# Reshaping a nanobody against a DUF5655 protein

The starting design was a 113-residue nanobody (VHH), set against a DUF5655 domain-containing protein from unclassified Candidatus Peregrinibacteria, or possibly one domain of it.

Target: MILICRSILKKELNPLKDYFSMEVVIESILKAQKGLGEEIKGSPMKNSKLVKVYLTGKRCAVRVVHLLLVNKNHWIPLVLRLKKDKQVGENISIHNPAFKKLLEKNIDLVLEDLKNGDYKSLSLL

Starting nanobody: QVQLQESGGGLVQPGGSLRLSCAASGTIPKDNIMGWYRQAPGKERELVASIYGTTQRVYAESVEGRFTISRDNVKNTLYLQMNSLKPEDTAMYYCRDGRSGSWGQGTQVTVSS

Computed backbone of the complex, before any changes:
């Protein structure tokens, strides 16, 4: 299952629509399932993993972080940034205070969207 | 740049079937992702299905088990087999090439008794 939360679409994907699209997000999840992602240690949620994937979008390098709910095998896009983003783009790590703050805020948005059913579901086959 | 042309839309009764085709000009790399989207009047365009390569498929929950996405890299063509059609499937259907971001012109699907 891929769960596209409305708050993540609005906050993360929509501002970057000129650089990449939903297809890039889907591709990053498919690559992560094949082991082409890197786990970020220190997920704040029980039974979950943070997986980062580096991709090339239209004329730019992109960084995508997904939340994997391990028990259900649900993939939730969480952070989308260009490599050139000064605060986060070249340092996707819990040791980067800008990333950690962004991560925690976006997890709160995801939890609220999941509670309210404010997401689109895509089946992985 | 890739140019895309959809075909196969039309008027069908509930429970009917249609097969959409999307012909692409130019070469589409085998590691590219392609997709079908739809847009009903007054609604946002939504993803229906995507395919990466020829074997990895993603579907909206509303169409899973009824629709099948496929592609033929020799013919440079993307397909959407739509079975058990419902009035809720009525929309303009578009194909998209994930690498170029190109859209087709769309093909209308209308499901009505």

Numbering is sequential along each chain and follows no antibody scheme. Nothing was measured at the bench: the structures were predicted, and each change was judged by computation.

The binder's CDR2 and adjoining framework ran along the target's C-terminal strand, with Arg57, Tyr59 and Glu61 pairing backbone to backbone with target Leu125, Ser123 and Ser121. Binder Ile33, Tyr52 and Val58 lay against a target helix bearing Glu23, Ile26, Glu27 and Leu30. That Glu23 also made a hydrogen bond with binder Tyr37 and a salt bridge with Arg96.

Each mutant was built on the best design so far, the template, and compared with it.

## Q56G

Q56G ranked about level with the template and was not kept. In CDR2, Gln56 had rested against target Lys34, whereas glycine only grazed target Leu30. Binder Tyr52 picked up target Lys31, and binder Glu61 lost its strand pairing. The glutamine seemed dispensable here.

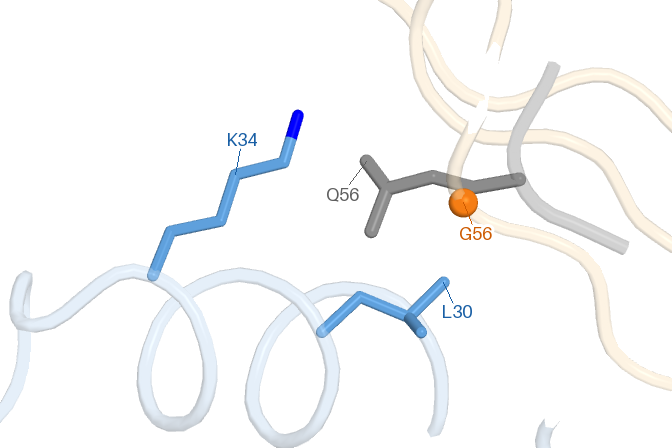
Q56G near target Leu30 and Lys34, with the old side chain gray, the new one orange and target residues blue. Dashes in these pictures mark polar contacts in a single prediction; the description keeps to bonds found in a majority of the models.

## R57F

The ranking held steady with R57F, so arginine stayed. Both residues made the same backbone hydrogen bond to target Leu125. Strand pairing uses main-chain atoms, which probably explains why a charge could be traded for an aromatic ring.

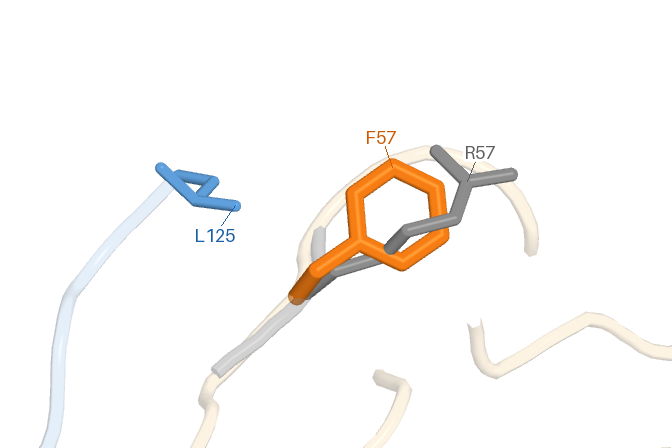
R57F beside target Leu125.

## D31K and Y59W

Together, D31K and Y59W ranked much like the template, and neither was retained. Binder position 31, in CDR1, had no stable contact with either charge. Trp59 preserved the backbone bond to target Ser123 and extended its packing from Leu125 to Ser123 and Leu124. However, binder Glu61 lost its pairing and Glu64 its packing on that strand, perhaps cancelling any gain.

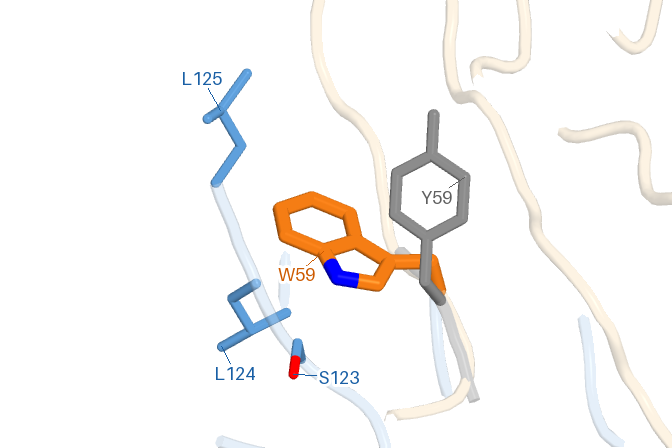
Y59W with target Ser123, Leu124 and Leu125.

## G101L

G101L ranked better and became the template. Gly101, in CDR3, had made no lasting contact. Leucine settled against target loop residues Asp18, Tyr19, Phe20, Ser21 and Lys58, while the backbone of binder Gly98 gained a hydrogen bond to Ser21. A branched hydrocarbon suits aromatic neighbours and the aliphatic stem of a lysine, and it likely gave CDR3 an anchor.

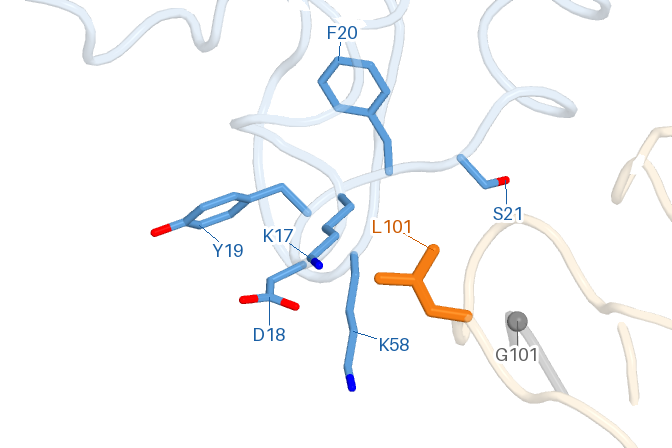
G101L among target Lys17, Asp18, Tyr19, Phe20, Ser21 and Lys58.

## I33G

With I33G the design ranked better, and the change was carried forward. Ile33, in CDR1, had leaned on target Glu23, Ile26 and Glu27; glycine merely brushed Glu23. Binder Tyr52 now packed against Glu23 and Ile26 and hydrogen-bonded to the Glu23 backbone, suggesting that isoleucine had been in its way. Binder Val58 let go of target Leu30, but a potentially repulsive approach between binder Arg99 and target Lys31 also disappeared.

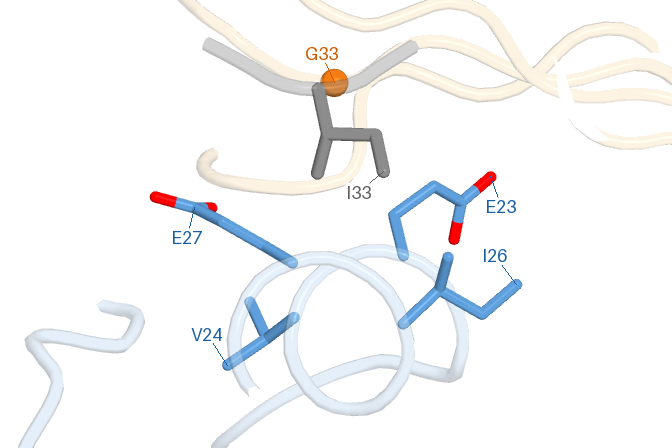
I33G facing target Glu23, Val24, Ile26 and Glu27.

## Y59H and R99K

The mutant carrying Y59H and R99K ranked better, and both joined the template. His59 kept the backbone bond to target Ser123 but gave up the tyrosine's packing on Leu125. In CDR3, Lys99 retained the arginine's salt bridge to target Glu27 and hydrogen bond to the Thr56 backbone, and added packing on Val24. The slimmer cation may have fitted more snugly, though neither change was tested alone.

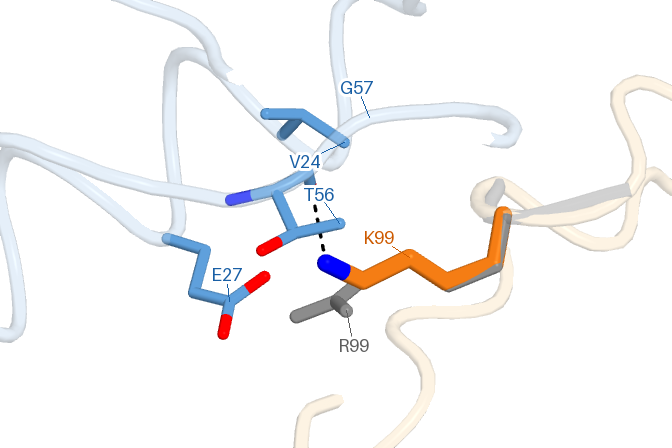
R99K with target Val24, Glu27, Thr56 and Gly57.

## S100Y and L101F

S100Y with L101F ranked far worse and was discarded. Tyr100, like serine, only skimmed target Lys58. Phe101 covered much of leucine's patch, but reached target Lys17 and left Ser21. Hydrogen bonds from binder Lys99 to target Thr56 and from the binder's Gly35 backbone to target Glu23 were lost. Adjacent rings may have displaced CDR3, with either or both responsible.

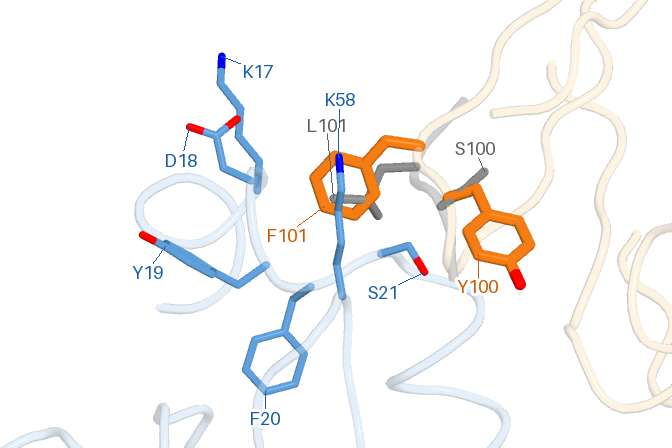
L101F and S100Y near target Lys17, Asp18, Tyr19, Phe20, Ser21 and Lys58.

## R57T

R57T ranked neither better nor worse, leaving the template as it was. Threonine made the same backbone bond to target Leu125 as arginine and phenylalanine had, again suggesting that the side chain mattered little.

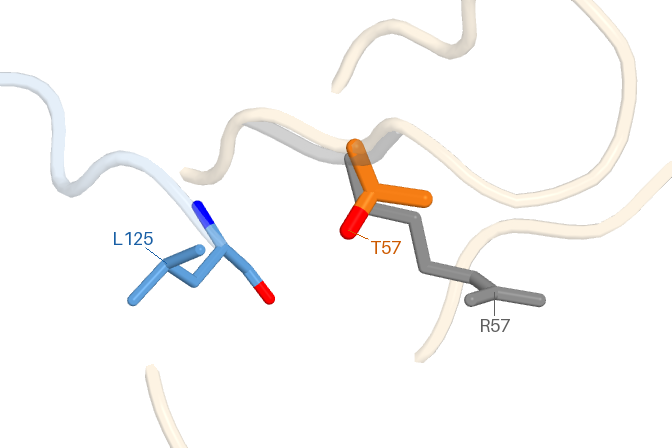
R57T beside target Leu125.

## R96K

The R96K mutant ranked worse and was dropped. By now Arg96, in CDR3, no longer showed its initial salt bridge and only lightly touched target Lys17, Ser21, Met22 and Glu23. Lysine packed on Ser21, but binder Gly35 lost its bond to Glu23, and binder Lys99 its salt bridge to target Glu27. Arginine's broad guanidinium group may have supported the neighbouring contacts in a way that charge alone could not.

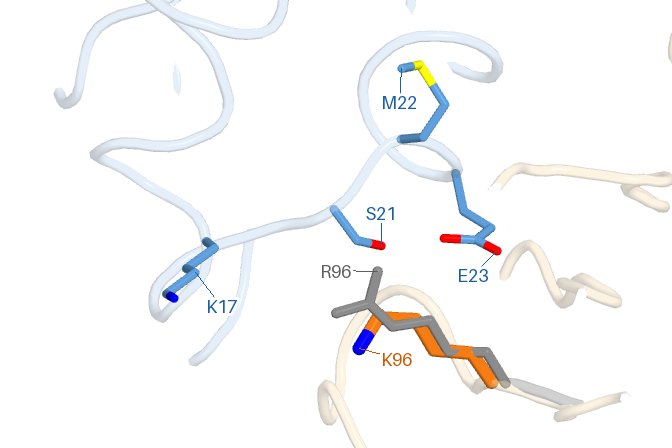
R96K with target Lys17, Ser21, Met22 and Glu23.

## G33L and K99Y

Combining G33L and K99Y gave a design that ranked far worse, and neither was adopted. Leu33 put bulk back against target Glu23 and Glu27. Tyr99 still touched target Val24, but replaced the Glu27 salt bridge with a neutral hydrogen bond and lost the bond to Thr56. Binder Gly35 also parted from target Glu23, and Leu101 from target Tyr19. Crowding and the missing charge were both plausible causes.

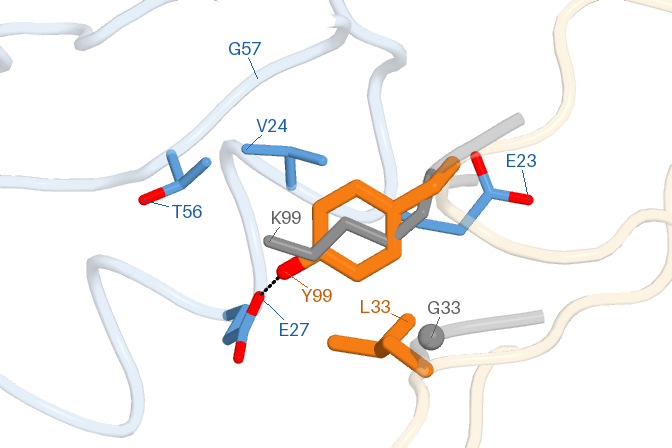
K99Y and G33L with target Glu23, Val24, Glu27, Thr56 and Gly57.

## Y52R and H59Y

Y52R plus H59Y ranked far worse, so the template stood. The mutant could not be placed on the target with confidence, leaving no new contacts to interpret. In the template, Tyr52 had spanned target Glu23, Ile26, Glu27 and Leu30, and His59 had paired with target Ser123. Since earlier designs had accommodated Tyr59, suspicion fell on Arg52, a flexible cation replacing a ring on a partly hydrophobic surface. The pairing left that unproven.

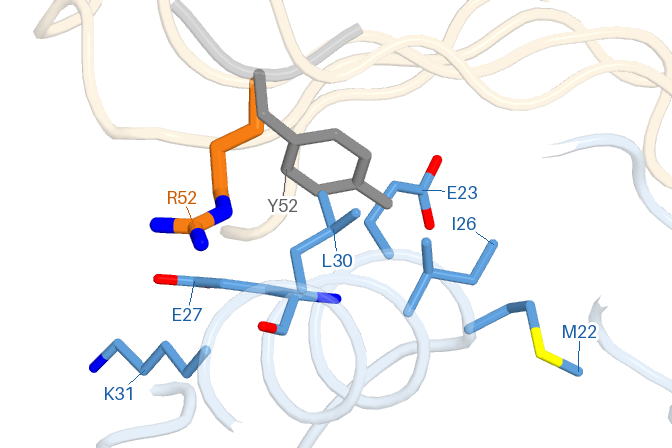
Y52R, laid onto the earlier design's pose, with target Met22, Glu23, Ile26, Glu27, Leu30 and Lys31.

## G33I

Restoring isoleucine with G33I ranked worse, and glycine remained. Where glycine had hardly reached target Glu23, Ile33 again packed on Glu23, Ile26 and Glu27, and binder Val58 gained target Ile2 and Leu30. Yet binder Tyr52 lost both its hydrogen bond and its packing at Glu23, and Gly35 lost its bond there too. This reversal strengthened the inference that position 33 served best by leaving room.

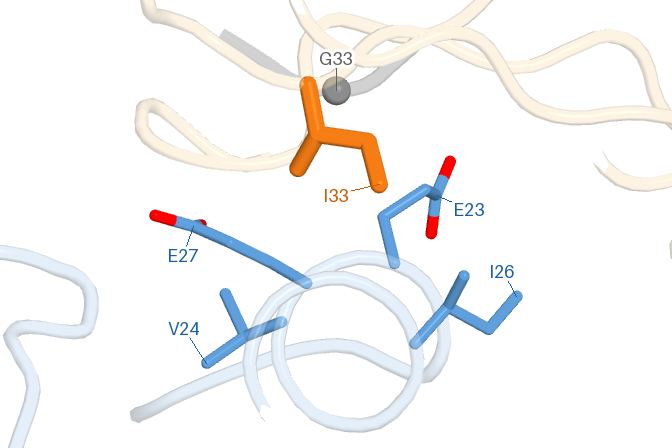
G33I facing target Glu23, Val24, Ile26 and Glu27.

## R57K and L101G

A mutant with R57K and L101G ranked far worse and was set aside. Lys57 kept the usual backbone bond to target Leu125. Gly101 abandoned leucine's whole patch on the target loops, and binder Lys99 lost its links to target Glu27 and Thr56. Given the tolerance of position 57, the missing leucine was the likelier cause.

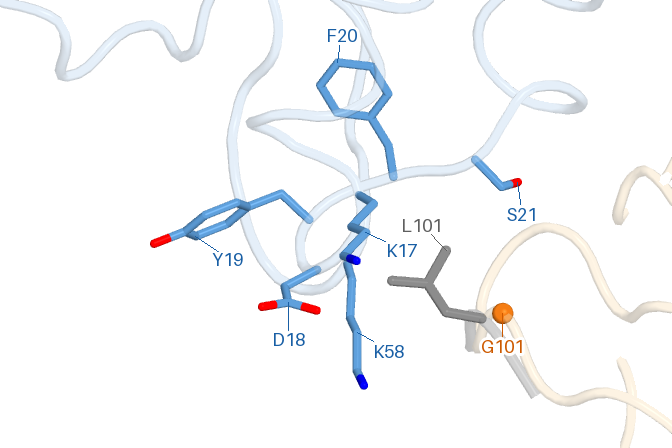
L101G, from the double mutant, with target Lys17, Asp18, Tyr19, Phe20, Ser21 and Lys58.

## L101G

On its own, L101G also ranked far worse and was rejected. Packing against target Asp18 through Ser21 and Lys58 vanished, along with the same Lys99 links and the bond from binder Gly35 to target Glu23. Removing leucine was thus enough for a large drop, probably because it also held the rest of CDR3 in place.

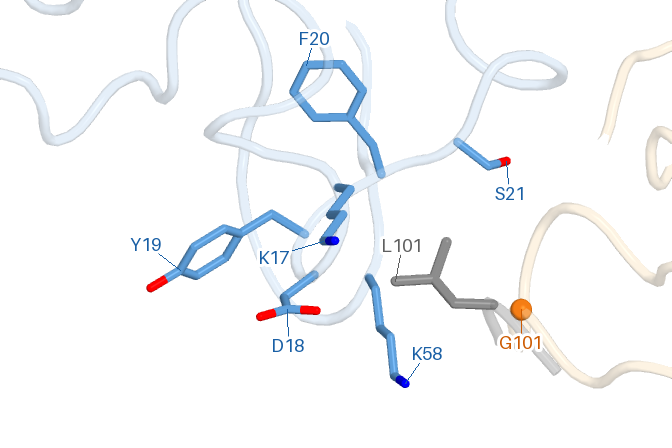
L101G alone, with target Lys17, Asp18, Tyr19, Phe20, Ser21 and Lys58.

## Q56I and L101F

Q56I and L101F together ranked far worse and went no further. Ile56 kept the packing on target Leu30 that glutamine made in this template, but could not reproduce its hydrogen bond to Lys34. Binder Val58 gained target Leu124. Phe101 again missed target Ser21 while keeping leucine's other partners. Its presence in two poorly ranked mutants hinted at a shape mismatch, although it was never isolated and these modest contact differences hardly explained so large a fall.

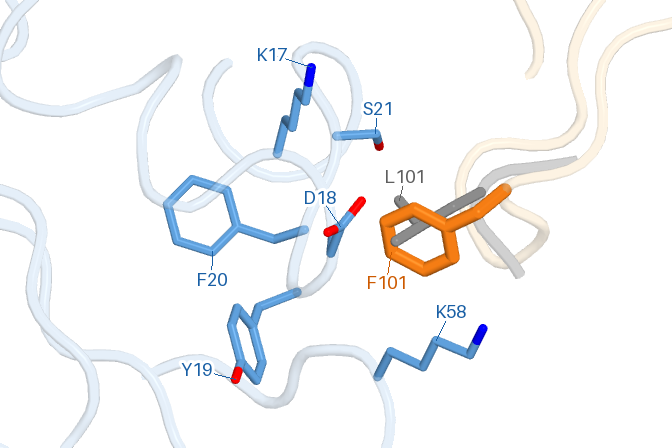
L101F with target Lys17, Asp18, Tyr19, Phe20, Ser21 and Lys58.

## M34L and S100T

The pair M34L and S100T ranked better and was kept. Leu34, in CDR1, only grazed target Glu23, and Thr100, in CDR3, only grazed target Lys58, just as their predecessors had. Binder His59 gained packing on target Leu125, while Gly35 lost its bond to Glu23, so that bond was evidently not essential. The contacts did not explain the improvement or apportion it between the changes.

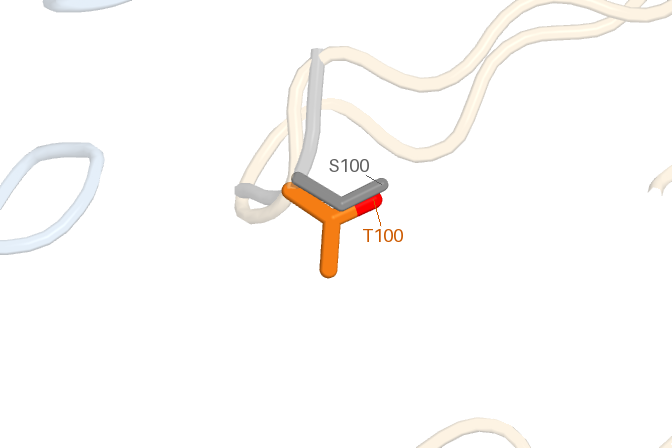
S100T, with no target residue close enough to be drawn.

## The resulting design

The best design carried I33G, M34L, Y59H, R99K, S100T and G101L. It ranked far better than the start, and its interface was predicted with confidence.

Final nanobody: QVQLQESGGGLVQPGGSLRLSCAASGTIPKDNGLGWYRQAPGKERELVASIYGTTQRVHAESVEGRFTISRDNVKNTLYLQMNSLKPEDTAMYYCRDGKTLSWGQGTQVTVSS

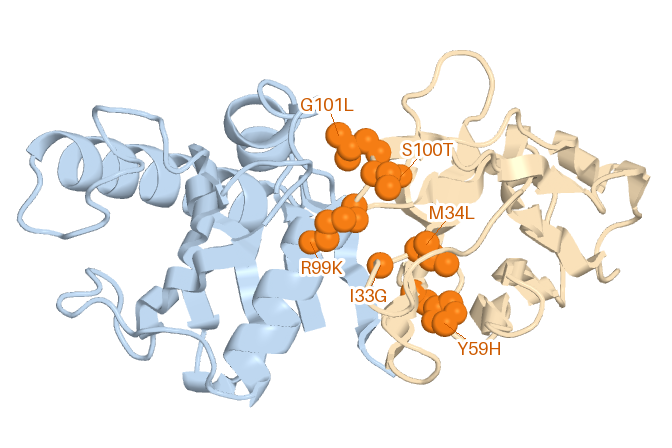
The final complex, with the target pale blue, the binder pale orange and side chains differing from the start as orange spheres.

## What this target wants from a binder

The predictions favored a binder that engaged the target's loops, helix and terminal strand together. On the loops around target Tyr19 and Phe20, the clearest preference was for leucine at binder position 101. Glycine there was costly, and phenylalanine appeared only in poorly ranked pairs.

Along the helix, the favored arrangement had binder Tyr52 lying across target Glu23, Ile26, Glu27 and Leu30, with Gly33 leaving it space and Tyr37 hydrogen-bonding to Glu23. A cation at binder position 99, lysine in the best design, met target Glu27, while position 96 preferred arginine to lysine. Bulk at 33 looked best avoided, as did Arg52 and Tyr99, though those two were seen only alongside other changes.

At the strand, the models relied on backbone pairing from binder positions 57, 59 and 61. Binder Leu47 and Val58 supplied hydrophobic cover for target Leu122, Glu46 formed a salt bridge with target Lys120, and Glu64 hydrogen-bonded to target Ser123. Position 57 accepted quite different side chains, so the predictions favored preserving the main-chain pairing there over any particular residue.